# Side-chain swaps in a minibinder against an ArnR1-like winged helix-turn-helix domain

The target was an ArnR1-like winged helix-turn-helix domain-containing protein from a Candidatus Bathyarchaeota archaeon.

Target sequence: MWVVSLIESSMSRSNGHRGTFDIIAEILDASHGGAKKTCLMYRCNLSFKQMRSYSRFLIDTGLLRLNANAGNGDTDFFEVTDKGKVFLKAYESLISLLK

Starting minibinder: SSEEEIIREIIKEFLRSLERMIERVLERLWEDDNEEGGRADSALLDRLISKIIALIKIVRLLLEEEEERG

Every structure and outcome here was a computer prediction, and none came from a laboratory measurement.

## Glutamate 19 to glutamine, leucine 63 to alanine

We began with a swap in each binder helix. Glu19, in the first, lay against the target's Gly19, Thr20 and Phe21 and hydrogen-bonded to the backbone of the latter two. Leu63, in the second, rested on the target's Leu97 and Leu98.

The modelled interaction got much weaker, and the starting sequence remained the working design. The variant could not be placed reliably on the target. Losing a charged hydrogen-bond acceptor could have been responsible, as could trimming a hydrophobic side chain.

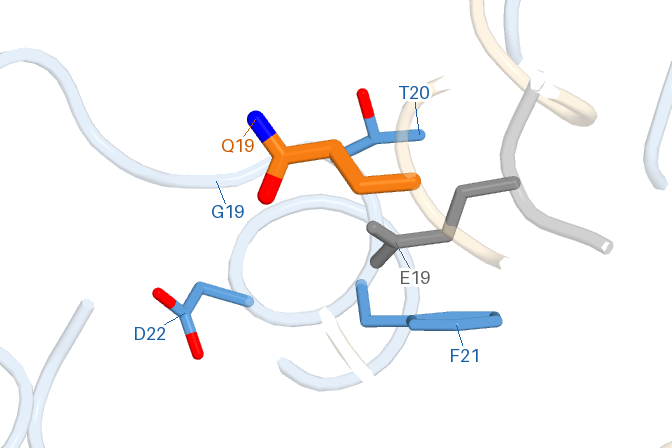
Glutamate 19 to glutamine beside the target's Gly19, Thr20, Phe21 and Asp22, with the old side chain gray, the new one orange and target residues blue. Here and below, any dashes link polar atoms that lie close in one sampled model; the text goes by what most predictions agree on, which may be fewer bonds.

## Tryptophan 30 to leucine, arginine 60 to isoleucine

The binder's Trp30 sat against the target's Phe48, Lys49 and Arg52, while its Arg60 lay along Ser93, Leu94 and Leu97.

This variant came out ahead in the prediction and became the working design, so both swaps were carried forward. Leu30 met the target's Lys49 and Ser53, and Ile60 settled against Ala90, Leu94 and Leu97. The binder's Ile52 and Val59 lost their contacts. Isoleucine plausibly suited that nonpolar patch better than charged arginine, although either swap could have supplied the gain.

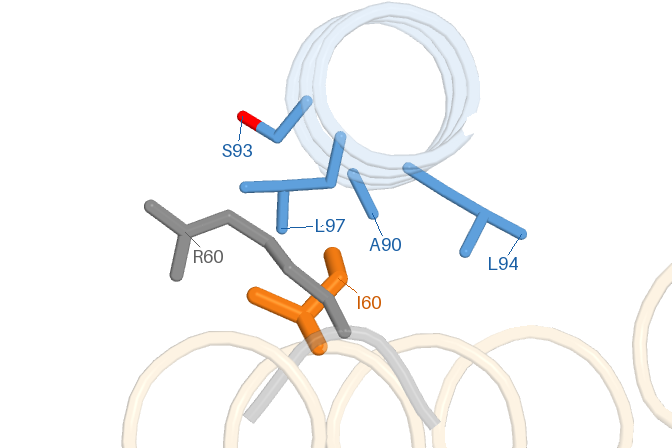
Arginine 60 to isoleucine, with the target's Ala90, Ser93, Leu94 and Leu97.

## Leucine 15 to asparagine, leucine 30 to isoleucine

Both swaps fell in the binder's first helix, where Leu15 touched the target's Leu94 and the newly installed Leu30 touched Lys49 and Ser53.

The predicted loss was large, and the working design stood. No trustworthy arrangement of the complex emerged. Polar asparagine would be a poor partner for a leucine, and isoleucine branches closer to the backbone than leucine does, so either might have disturbed the fit.

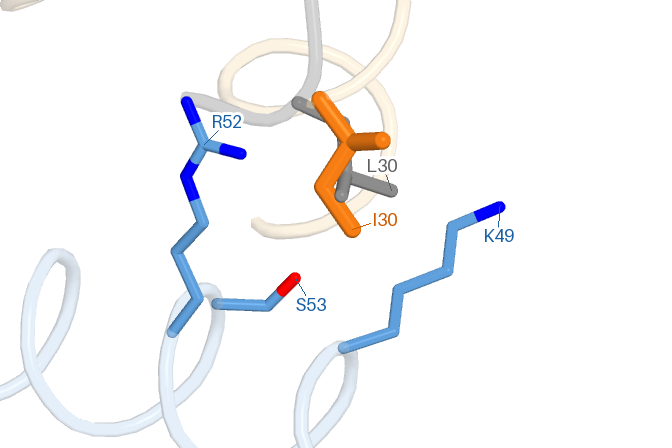
Leucine 30 to isoleucine near the target's Lys49, Arg52 and Ser53.

## Glutamate 19 to asparagine, isoleucine 53 to valine

Here we returned to the binder's Glu19, with its hydrogen bonds to the backbone of the target's Thr20 and Phe21. Ile53, in the second helix, leaned on the target's Lys83 and Phe87.

The predicted effect was strongly negative, and neither swap was kept. Again the binder's position was too uncertain to read contacts from. Both neutral amides at position 19 had now accompanied large losses, hinting that the carboxylate mattered, though each had come with a shortened hydrophobic residue elsewhere.

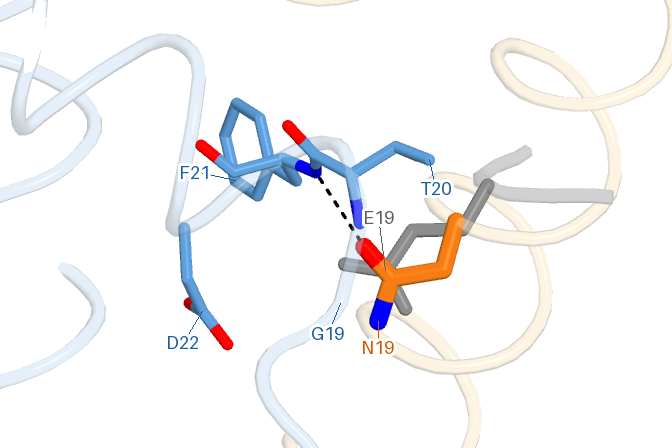
Glutamate 19 to asparagine alongside the target's Gly19, Thr20, Phe21 and Asp22.

## Leucine 18 to methionine, serine 50 to alanine

Leu18, in the binder's first helix, touched the target's Phe21. Ser50, in the second, made a hydrogen bond to the target's Lys83.

The variant fell far behind in the prediction and was set aside. Met18 still reached Phe21, and the binder's Ile52 rejoined that ring, but Ala50 had no lasting partner. The missing hydroxyl offered one explanation, and the greater flexibility of methionine another.

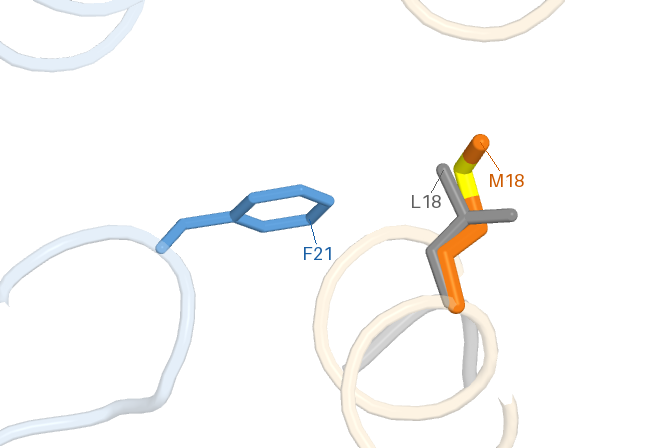
Leucine 18 to methionine next to the target's Phe21.

## Isoleucine 11 to serine, leucine 63 to methionine

These positions lay near opposite ends of the binder's chain, yet faced neighboring target residues. Ile11 touched Leu98, and Leu63 touched Leu97.

Together the swaps were predicted to be harmful, and we kept the working design. Ser11 only grazed Leu98, while Met63 reached both leucines. The binder's Leu15 picked up the target's Tyr91, and its Glu64 let go of Leu97. A small polar serine may have left Leu98 poorly covered, though methionine could have contributed.

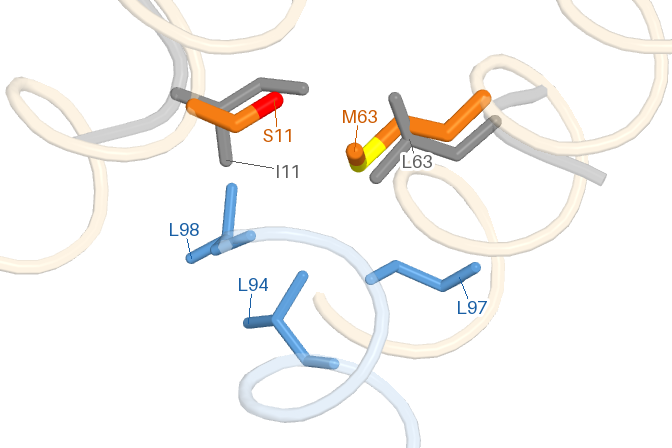
Leucine 63 to methionine and isoleucine 11 to serine, with the target's Leu94, Leu97 and Leu98.

## Leucine 45 to serine, isoleucine 56 to phenylalanine

In the binder's second helix, Leu45 just brushed the target's Asp60 and Thr61, and Ile56 rested on Ala90 and Leu94.

The modelled interaction got weaker, so the pair was dropped. Yet Phe56 spread across the target's Phe21, Phe87, Ala90, Tyr91 and Leu94, Ser45 met Phe57, and the binder's Ile49, Ile52 and Val59 gained contacts. Against that, its Asp46 lost a backbone hydrogen bond with the target's Lys83. Broader contact had not ensured a better prediction, perhaps because serine supported the helix less well than leucine.

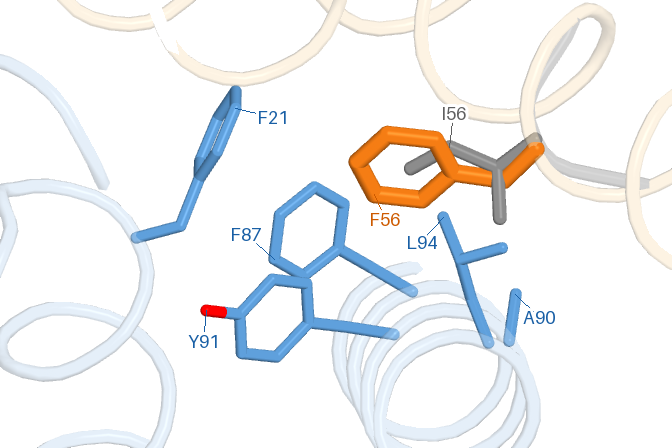
Isoleucine 56 to phenylalanine among the target's Phe21, Phe87, Ala90, Tyr91 and Leu94.

## Leucine 45 to tyrosine, serine 50 to glutamate

This variant again changed the binder's Leu45, at the fringe of the target's Asp60 and Thr61, along with Ser50, the hydrogen-bond partner of the target's Lys83.

It brought a predicted loss and was not adopted. Tyr45 only skimmed Thr61. Glu50 formed a salt bridge with Lys83, but the backbone hydrogen bond between the binder's Asp46 and that lysine disappeared. The same bond had gone when position 45 was serine, suggesting that leucine helped hold this region in place.

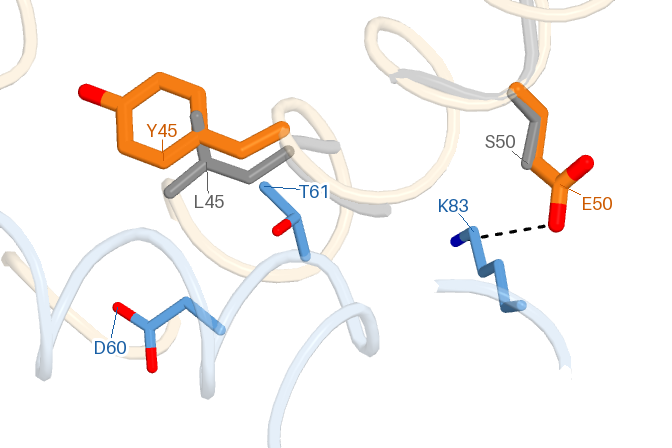
Serine 50 to glutamate and leucine 45 to tyrosine, with the target's Asp60, Thr61 and Lys83.

## Leucine 29 to isoleucine, alanine 40 to histidine

Leu29, late in the binder's first helix, lay against the target's Arg56 and Phe57 and shared a backbone hydrogen bond with Arg56. Ala40, early in the second, had no regular partner on the target.

The prediction was essentially unchanged, and so the working design stayed. Ile29 kept both neighbors and added the target's Ser53, without the hydrogen bond, while His40 remained unengaged. A similar hydrophobic side chain apparently sufficed at position 29.

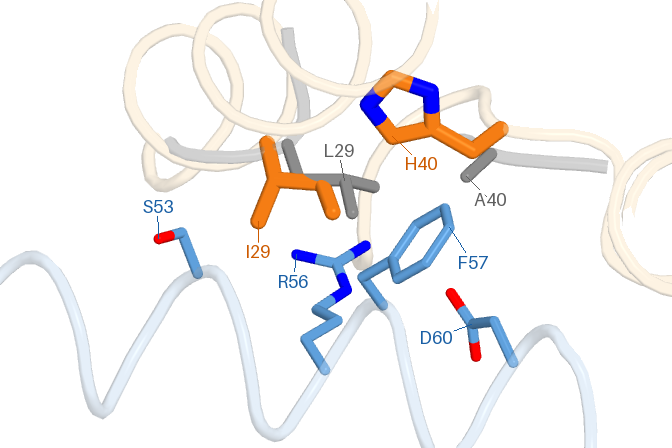
Leucine 29 to isoleucine and alanine 40 to histidine, with the target's Ser53, Arg56, Phe57 and Asp60.

## Leucine 18 to phenylalanine, lysine 57 to phenylalanine

The binder's Leu18 met the target's Phe21, and its Lys57, in the second helix, made glancing contact with Val86 and Ala90.

These swaps were predicted to be very harmful and were discarded. Phe18 still touched Phe21, and the binder's new Phe57 pressed against Val86 and Ala90, so the contacts did not explain the loss. With methionine also appearing in a poor variant, position 18 may have depended on leucine's particular shape.

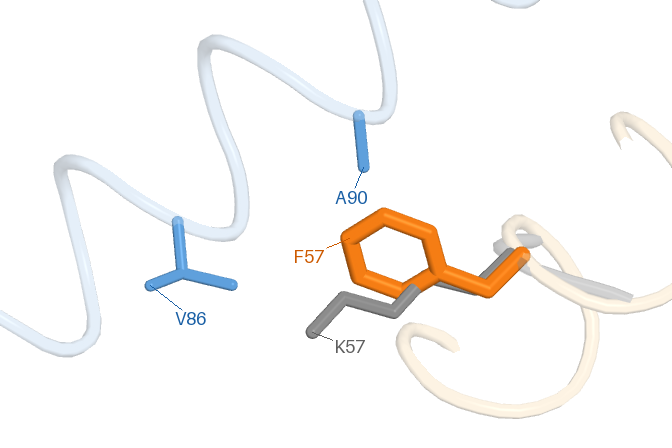
Lysine 57 to phenylalanine beside the target's Val86 and Ala90.

## Glycine 38 to serine, serine 42 to histidine

Gly38 sat in the loop between the binder's helices, without a consistent target contact. Ser42, just beyond the loop, touched the target's Asp60.

The predicted effect was neutral, and neither swap went forward. Ser38 brushed the target's Arg56, and His42 hydrogen-bonded to Asp60, while the binder's Glu64 lost touch with Leu97. Polar contacts at this edge probably earned little because water could satisfy the same groups.

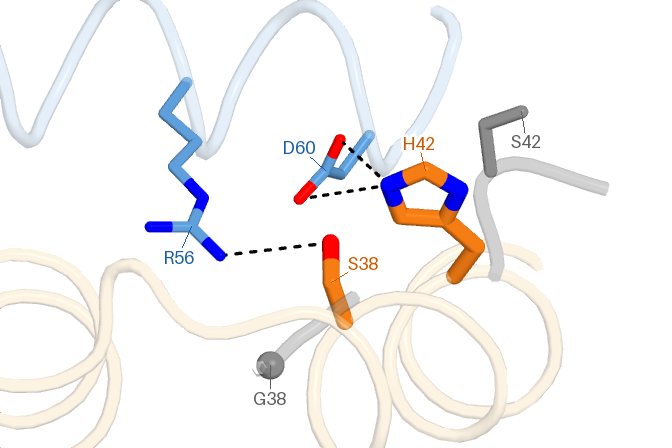
Serine 42 to histidine and glycine 38 to serine, with the target's Arg56 and Asp60.

## Lysine 12 to arginine, isoleucine 56 to phenylalanine

Lys12, in the binder's first helix, lay along the target's Leu98. Ile56, in the second, still rested on Ala90 and Leu94.

The modelled interaction got stronger, and this became the working design, retaining Leu30 and Ile60. Arg12 stayed against Leu98 and added a hydrogen bond to its backbone. Phe56 again spanned the target's Phe21, Phe87, Ala90, Tyr91 and Leu94, and the binder's Val59 regained Leu94.

The ring seemed to fit this aromatic pocket, which cast suspicion on Ser45 for the earlier loss. Still, Phe56 was never tested alone, and Arg12 could have provided the benefit.

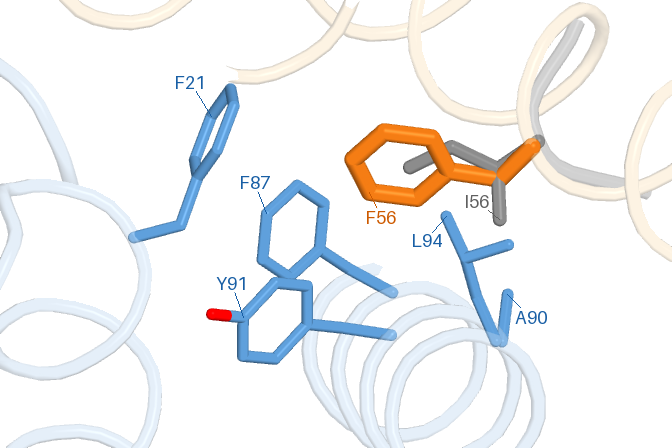
Isoleucine 56 to phenylalanine, surrounded by the target's Phe21, Phe87, Ala90, Tyr91 and Leu94.

## Isoleucine 22 to valine, leucine 26 to tyrosine

These residues sat a turn apart in the binder's first helix. Ile22 touched the target's Thr20, Phe21 and Phe57, and Leu26 touched Ser53, Tyr54 and Phe57.

The variant came out behind in the prediction and was not retained. Val22 lost Thr20. Tyr26 hydrogen-bonded to the backbone of Ser53 and Tyr54, but the binder's Val25 and Leu29 both left Phe57, and Leu29 also left Arg56. The bulky tyrosine may have pushed this stretch of helix away.

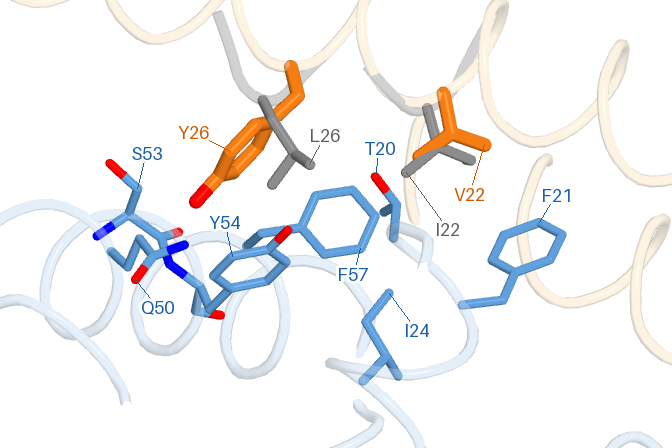
Leucine 26 to tyrosine and isoleucine 22 to valine, with the target's Thr20, Phe21, Ile24, Gln50, Ser53, Tyr54 and Phe57.

## Isoleucine 22 to valine, glutamate 35 to glycine

The swap at the binder's Ile22, facing the target's Thr20, Phe21 and Phe57, was now paired with one at Glu35, a loop residue with no stable target contact.

The pair was predicted to be harmless but offered no gain, so the working design held. Val22 kept all of isoleucine's partners, the binder's Glu23 settled against Thr20, and Gly35 stayed free. That pointed toward Tyr26 as the cause of the preceding loss.

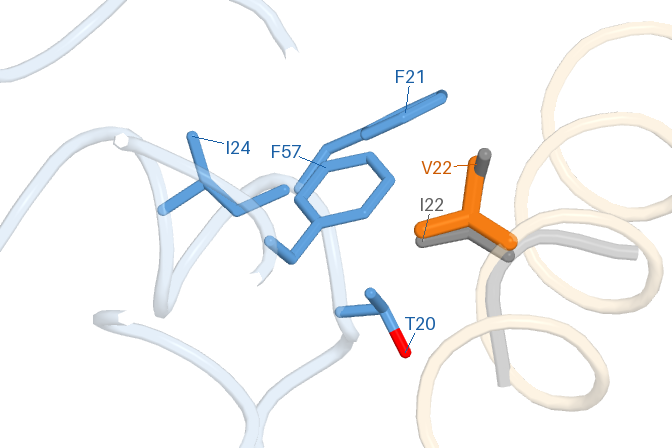
Isoleucine 22 to valine near the target's Thr20, Phe21, Ile24 and Phe57.

## Isoleucine 22 to valine, aspartate 33 to threonine

The binder's Ile22, against the target's Thr20, Phe21 and Phe57, changed this time with Asp33, which lightly touched Arg52 and Arg56 from the end of the first helix.

Once more the prediction hardly moved, and we kept neither swap. Val22 held the same partners, and Thr33 grazed only Arg52. The binder's Glu23 nestled against Thr20, and its Ile52 against Phe21. By this stage, the charge at position 33 appeared dispensable.

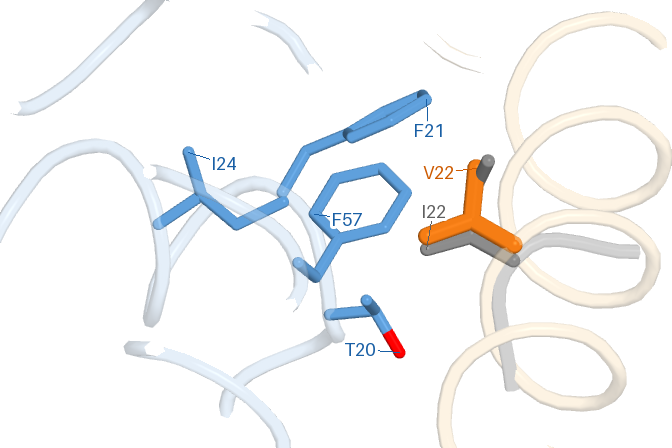
Isoleucine 22 to valine, facing the target's Thr20, Phe21, Ile24 and Phe57.

## Valine 25 to isoleucine, asparagine 34 to glutamate

Val25, in the binder's first helix, leaned on the target's Phe57. Asn34, at the end of that helix, did not regularly meet the target.

The modelled interaction stayed about as strong, leaving the working design in place. Ile25 touched the same ring, and Glu34 found no partner. There seemed to be room for an extra carbon at position 25, but little reward for it.

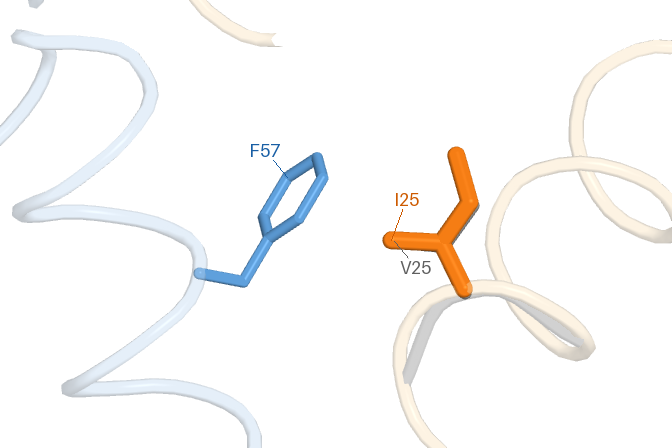
Valine 25 to isoleucine against the target's Phe57.

## Serine 50 to lysine, isoleucine 53 to phenylalanine

In the binder's second helix, Ser50 hydrogen-bonded to the target's Lys83, and Ile53 lay against Lys83 and Phe87.

A large predicted loss followed, and the variant was rejected. Phe53 added the target's Val86, and the binder's Ile52 reached Phe21 and Phe87. However, Lys50 made no lasting contact, and the binder's Asp46 lost its backbone hydrogen bond with Lys83. Repulsion between the lysines or crowding by the ring could have been responsible. Every replacement of Ser50 had accompanied a loss, suggesting that a small hydroxyl suited this spot, although none was tested alone.

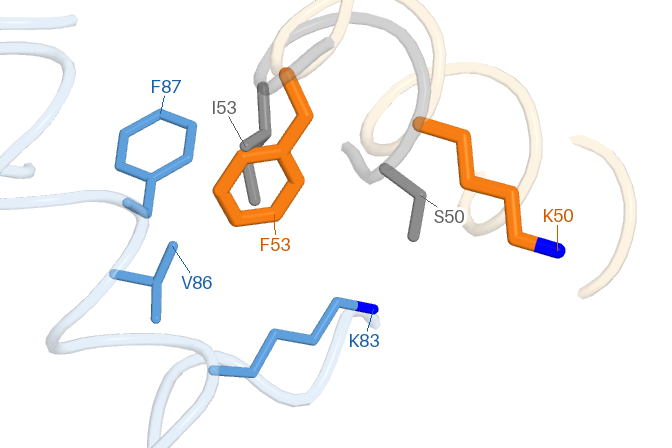
Isoleucine 53 to phenylalanine and serine 50 to lysine, with the target's Lys83, Val86 and Phe87.

## What the predictions favored

The best design overall combined lysine 12 to arginine, tryptophan 30 to leucine, isoleucine 56 to phenylalanine and arginine 60 to isoleucine. It came out far ahead of the start in the prediction, with a confidently modelled interface.

Final minibinder: SSEEEIIREIIREFLRSLERMIERVLERLLEDDNEEGGRADSALLDRLISKIIALFKIVILLLEEEEERG

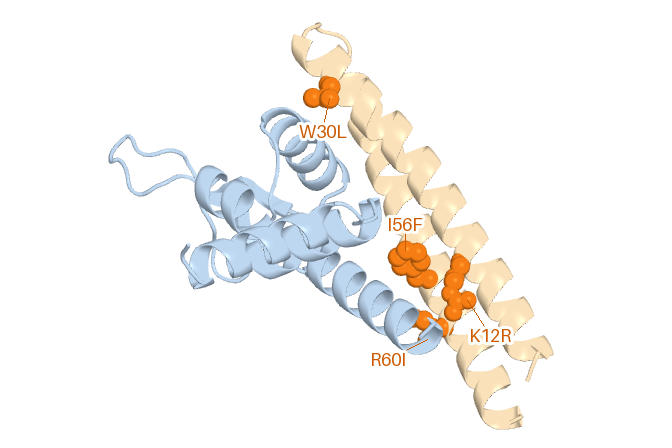
The whole final complex, with the target pale blue, the binder pale orange and the side chains that differ from the start shown as orange spheres.

The predictions favored a well-fitted hydrophobic face on both binder helices. Leu18, Ile22, Val25, Leu26 and Leu29 covered the region around the target's Phe21 and Phe57, with room for similar aliphatic residues at 22, 25 and 29, and Leu30 lay beyond them. Ile49 and Ile53 met the target's Phe87, beside the aromatic pocket that held Phe56. Ile11, Leu15, Val59, Ile60 and Leu63 covered the target's Leu94, Leu97 and Leu98.

Around that face, they favored precisely placed polar groups: the binder's Glu19 at the backbone of Thr20 and Phe21, Arg12 at the backbone of Leu98, and Asp46 and Ser50 at Lys83. Swaps in and near the binder's loop made little difference.

Since swaps always came in pairs, the warnings were inferences. The predictions argued against polar residues at binder positions 11 and 15, against replacing Leu18, Glu19, Leu45 or Ser50, and against aromatic bulk at 26, 53 or 57. Added contacts often failed to help, especially when they came at the expense of the grip on the target's Phe57 or Lys83.